Side-chain swaps in a minibinder against a DUF1573 domain

Target, a DUF1573 domain-containing protein from Bacteroidota: MKQLTVLILAFVTFAFRQSPCEKISPEMHLEELKFNFGFLHQGEITFHDFMFTNTGDEPLIIQQADVSCKCTTVDYPKSPIKKSQKETIRVTFDSKTTIGRQERTVLLKSNALNSPVTLTFKCVVLKAK

Starting binder, 63 residues: NPLVEMLKEIRRGMKSEKDRRFILRLIERYERALRDGVSREEMEEIEQNIEDAIDLYKFAMSP

The site spans target strand residues K34 to N36, F39, L40, R101, E103, T120 to V124 and L126, plus loop residues F37, G38 and K127. The starting binder meets it mainly through helix 3. All structures and binding changes here are computed, not measured at the bench. Each trial makes one swap in the binder and is compared with the baseline, the best design so far.

Trial 1. D to N at position 52. In helix 3, D52 lies against target R101 and V124 and forms a salt bridge with R101. In this variant, predicted recognition of the target is poorer than in the baseline. No reliable pose emerges. Asparagine keeps the size but drops the charge, so the lost salt bridge is the likely cost.

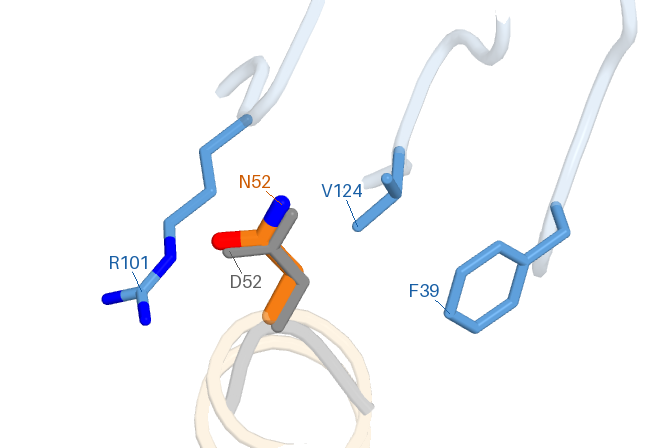
D to N at position 52, overlaid on the baseline pose near target R101 and V124, with the old side chain gray, the new one orange and target residues blue. Only one of the repeated predictions is pictured each time, with dashes for its possible hydrogen bonds; some don't hold up in repeat predictions, and the text doesn't count them.

Trial 2. D to E at position 52, again replacing the partner of target R101. The swap weakens predicted affinity, and the binder's placement becomes uncertain. Charge alone is evidently insufficient: the extra methylene may carry the carboxylate past its best position.

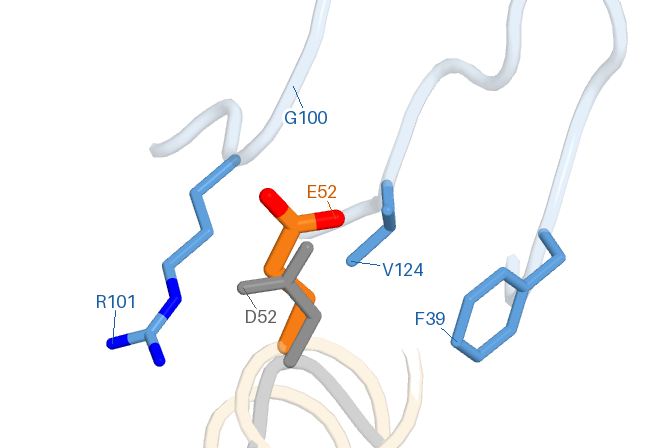
D to E at position 52, overlaid on the baseline pose near target R101 and V124.

Trial 3. Y to P at position 57. This helix 3 tyrosine rests on target N36. The change is predicted to hurt binding severely, leaving no trustworthy complex. Proline lacks a backbone amide hydrogen and probably distorts the helix that presents most of the interface.

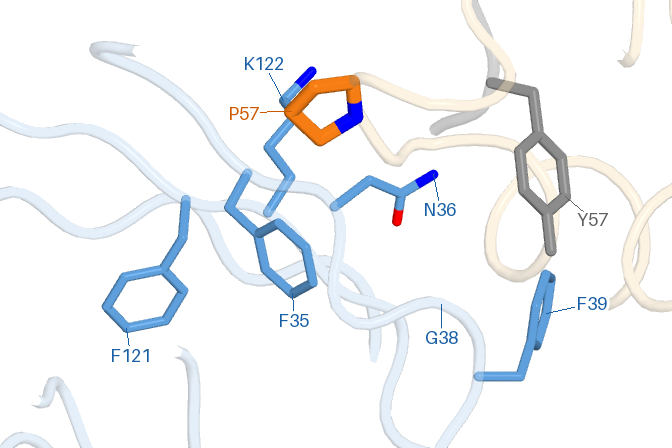
Y to P at position 57, overlaid on the baseline pose near target N36, G38 and F39.

Trial 4. D to S at position 52, the aspartate beside target R101 and V124. With serine in place, the modelled binder underperforms the baseline and has no dependable pose. A short, neutral hydroxyl cannot form a salt bridge. Together, the swaps here suggest a need for both the charge and the length of aspartate.

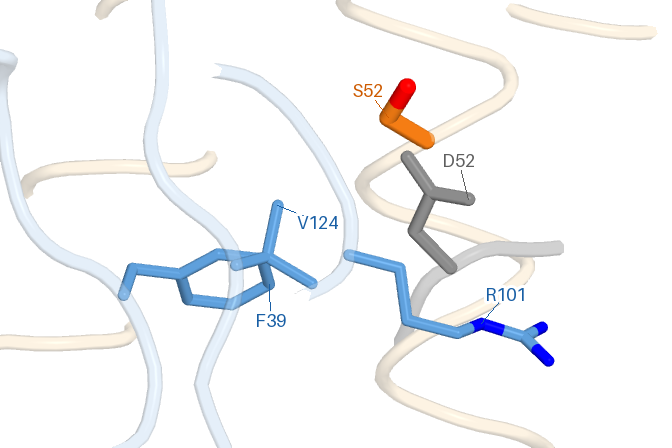
D to S at position 52, with target F39, R101 and V124.

Trial 5. D to A at position 55. From helix 3, D55 leans on target R101 and forms salt bridges with both R101 and K122. Relative to the baseline, alanine is predicted to disfavor complex formation, and the docking is uncertain. A methyl group presumably leaves both positive charges without this shared partner.

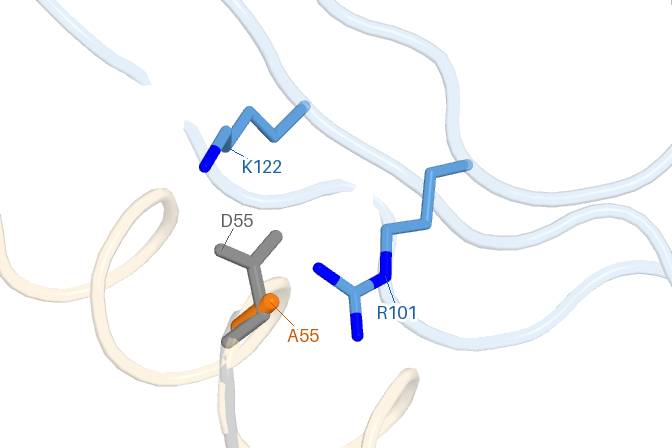
D to A at position 55, overlaid on the baseline pose near target R101 and K122.

Trial 6. F to Q at position 59. Late in helix 3, F59 sits against target K34, T120, F121 and K122, and makes a backbone hydrogen bond with K34. The swap loosens the predicted hold on the target, with no convincing pose. A flexible, polar glutamine probably covers this patch less well than a flat ring.

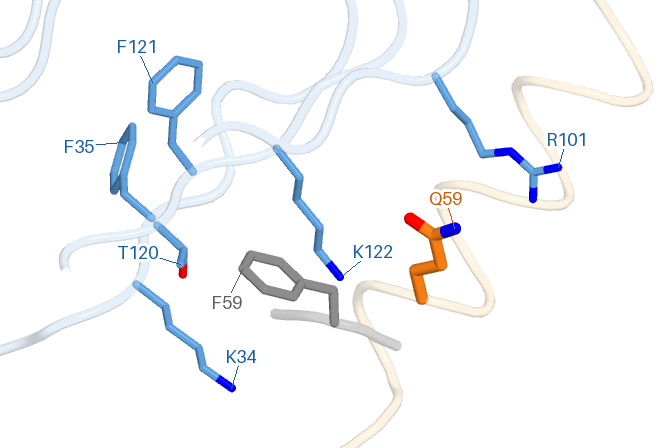
F to Q at position 59, with target K34, T120, F121 and K122.

Trial 7. F to L at position 59, exchanging the ring that lies between target K34 and K122. Predicted recognition is far poorer than in the baseline, and no arrangement is reliable. Leucine is hydrophobic but smaller and branched, which suggests that a broad aromatic face matters here.

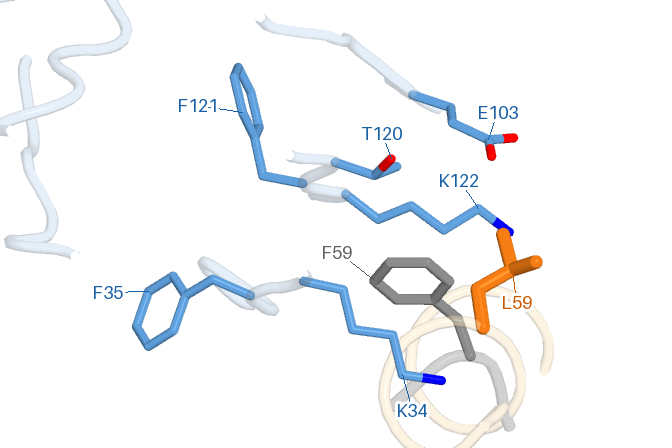
F to L at position 59, overlaid on the baseline pose near target K34, T120, F121 and K122.

Trial 8. V to A at position 38. This binder loop residue makes no consistent contact with the target. The swap leaves predicted affinity about as it is. Alanine also stays clear of the target, which likely explains the tolerance, and the baseline keeps valine.

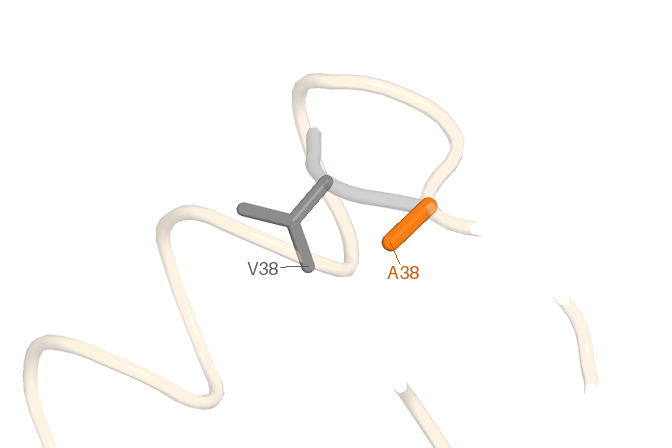
V to A at position 38, with no target residue close enough to draw.

Trial 9. E to Q at position 51. In helix 3, E51 makes a backbone hydrogen bond with target R101. The change hurts binding in the prediction, and the pose is no longer dependable. Glutamine could make the same backbone bond, so the contacts do not explain the loss.

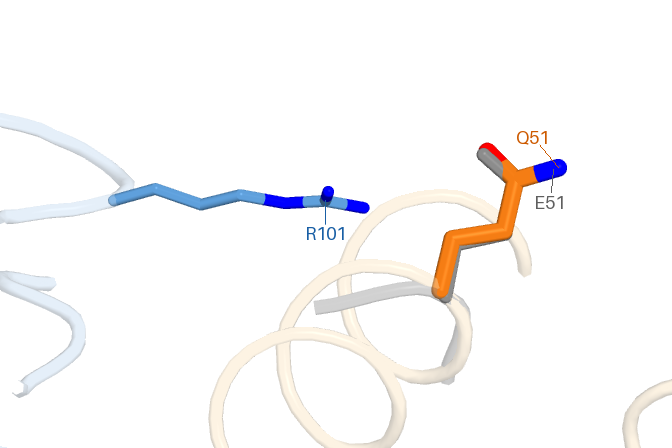
E to Q at position 51, overlaid on the baseline pose near target R101.

Trial 10. D to G at position 55, the residue that bridges target R101 and K122. With glycine in place, the binder is expected to underperform the baseline, and its placement is unresolved. As with alanine, the missing carboxylate is the probable cause. Glycine may also weaken the helix.

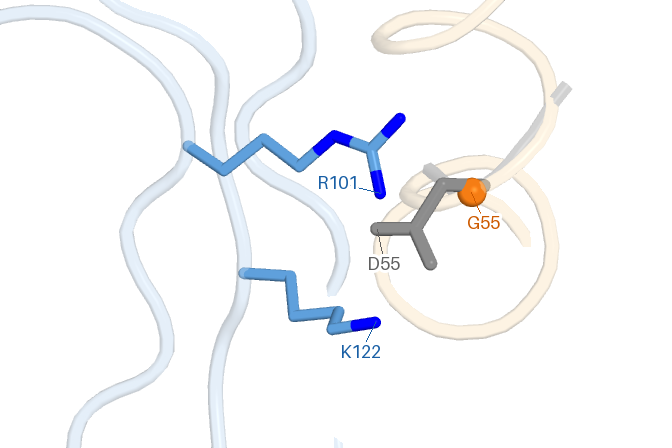
D to G at position 55, overlaid on the baseline pose near target R101 and K122.

Trial 11. F to A at position 59, removing the ring from target K34, T120, F121 and K122. The swap seems, in the prediction, to strongly disfavor complex formation. No credible pose remains, presumably because a methyl group leaves most of the patch uncovered.

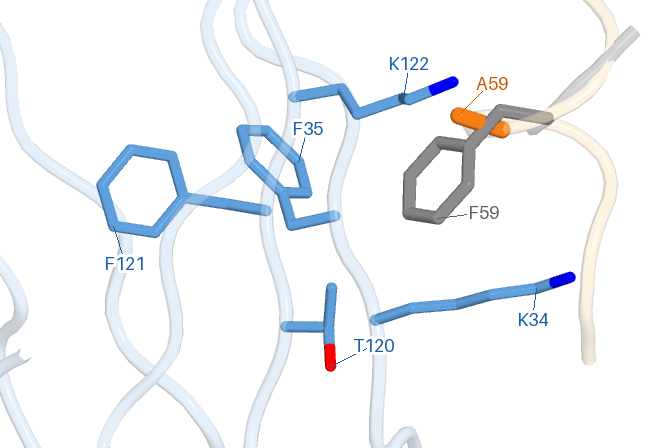
F to A at position 59, overlaid on the baseline pose near target K34, T120, F121 and K122.

Trial 12. A to V at position 53. This helix 3 alanine touches target F39. The swap makes the predicted hold much tighter and enters the baseline. V53 still meets F39, while binder K18 and D19 gain hydrogen bonds to that residue's backbone. Target N36 gains a contact with binder F59 and loses one with A60. The added methyl groups probably fill space beside the F39 ring and help helix 2 settle against the target.

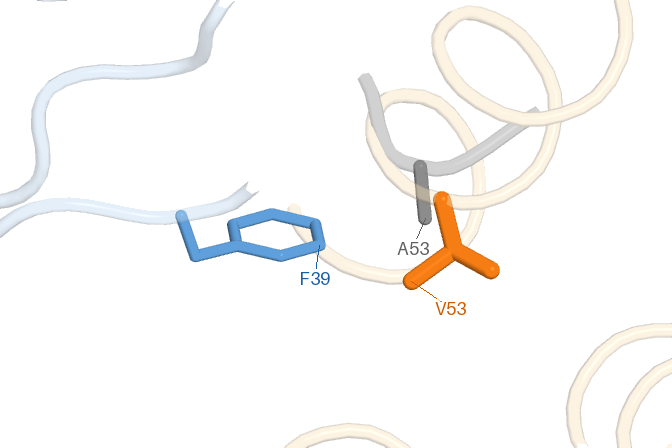
A to V at position 53, with target F39.

Trial 13. N to E at position 49. In helix 3, N49 only grazes target L126. Predicted recognition is far poorer than in the new baseline, with no reliable pose. So light a contact hardly explains the drop, though a charge may sit badly beside the leucine or repel nearby binder E45 and D52.

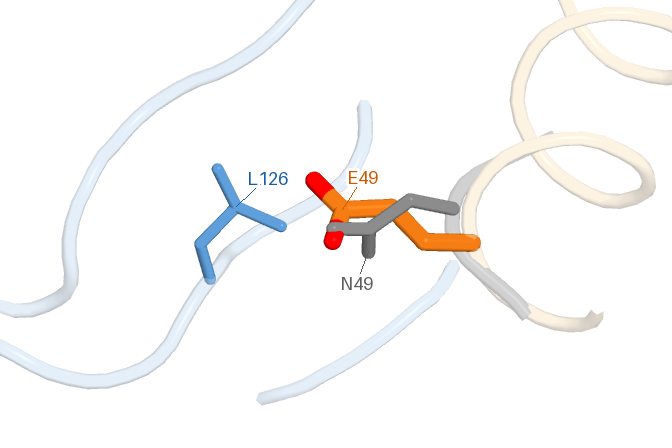
N to E at position 49, overlaid on the baseline pose near target L126.

Trial 14. P to L at position 63. The binder's C-terminal proline just brushes target K34 in the current baseline. The swap sharply weakens predicted affinity and leaves the docking in doubt. The contacts offer little explanation, but proline's rigidity may help orient the tail toward K34.

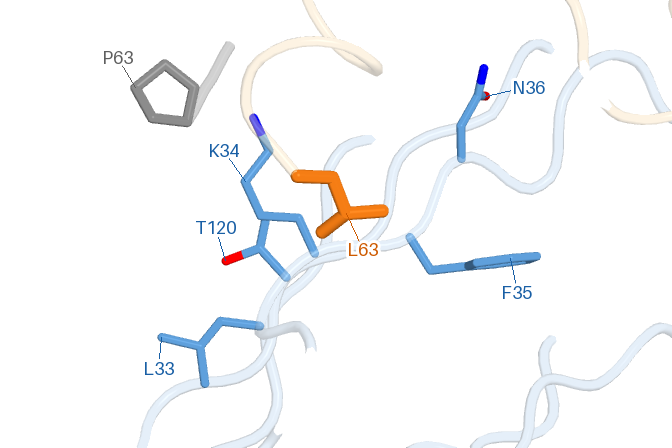
P to L at position 63, overlaid on the baseline pose near target L33, K34 and F35.

Trial 15. E to A at position 51, the residue with a backbone hydrogen bond to target R101. The change is roughly neutral for predicted binding and is not carried forward. A51 keeps the bond, so the glutamate side chain appears dispensable here. Why glutamine fared worse, on the earlier baseline, remains unclear.

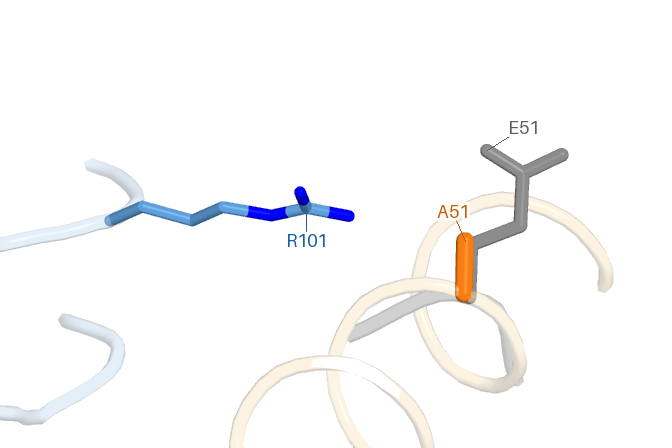
E to A at position 51, with target R101.

Trial 16. M to F at position 14. In the loop before helix 2, M14 makes only faint contact with target N36. With phenylalanine in place, the binder is predicted to outbind the baseline by a wide margin, and the swap is kept. F14 lightly touches both N36 and F39. That seems too little to explain the gain, although a rigid ring may steady the binder around target F39.

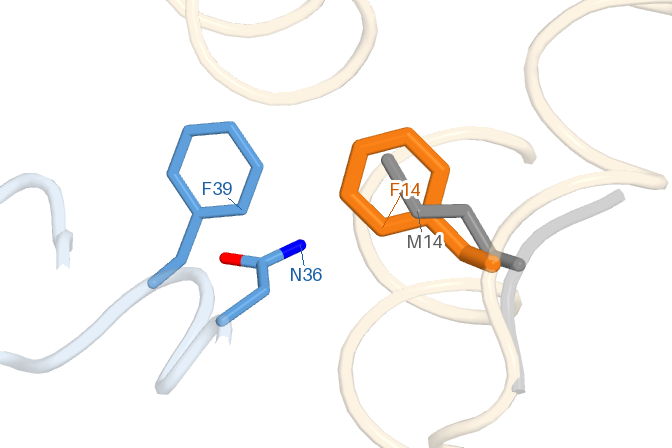
M to F at position 14, with target N36 and F39.

Trial 17. F to E at position 59. F59 now covers target K34, N36, T120, F121 and K122. Relative to the baseline, glutamate is predicted to strongly disfavor complex formation, and no pose is convincing. Despite the two lysines, the patch seems to need a ring against their aliphatic stems more than an opposite charge.

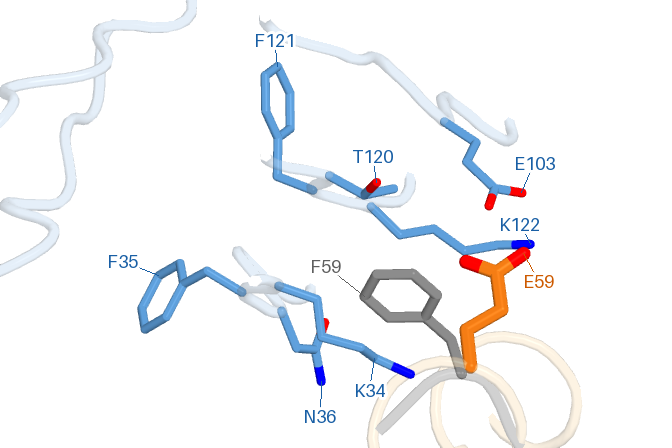
F to E at position 59, overlaid on the baseline pose near target K34, E103 and K122.

Trial 18. F to W at position 59, where the phenyl ring spans those same target residues. The swap tightens the predicted hold and joins the baseline. W59 keeps the earlier contacts, reaches target F35 and hydrogen bonds with target E103. Binder F14 and I23 now rest on target F39, while binder L56 picks up N36 and releases C123. The indole likely suits the patch by pairing a wider aromatic face with an NH donor.

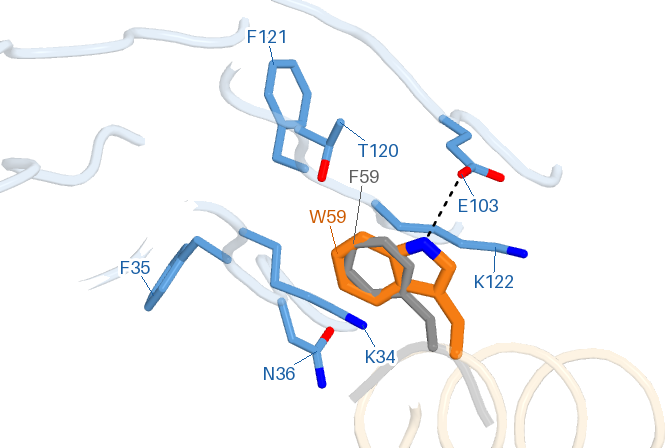
F to W at position 59, with target K34, F35, E103, F121 and K122.

The best design carries A to V at position 53, M to F at position 14 and F to W at position 59. Its predicted binding is far better than that of the start, and its interface is modelled with confidence.

Final binder: NPLVEMLKEIRRGFKSEKDRRFILRLIERYERALRDGVSREEMEEIEQNIEDVIDLYKWAMSP

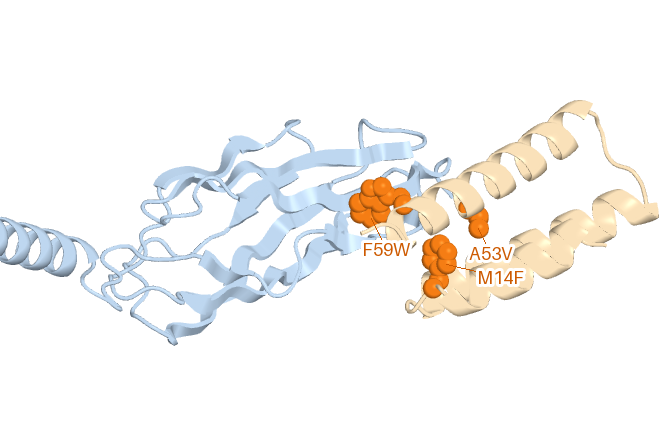
The final complex, with the target pale blue, the binder pale orange and the changed side chains as orange spheres.

The predictions favor a binder that surrounds target F39 with hydrophobic side chains: valine at 53 and phenylalanine at 14, alongside F22, I23 and L56. Binder K18 and D19 add hydrogen bonds to the F39 backbone. Position 59 needs a large aromatic, preferably tryptophan, to span the strands between target K34 and K122 and reach E103. Aspartates at 52 and 55 suit target R101, with D55 also pairing with K122.

The predictions argue against neutral residues at either aspartate, glutamate at 49 or 52, glutamine at 51, proline at 57, leucine at 63, and non-aromatic side chains at 59. Alanine is tolerated at 38 and 51, without a clear gain.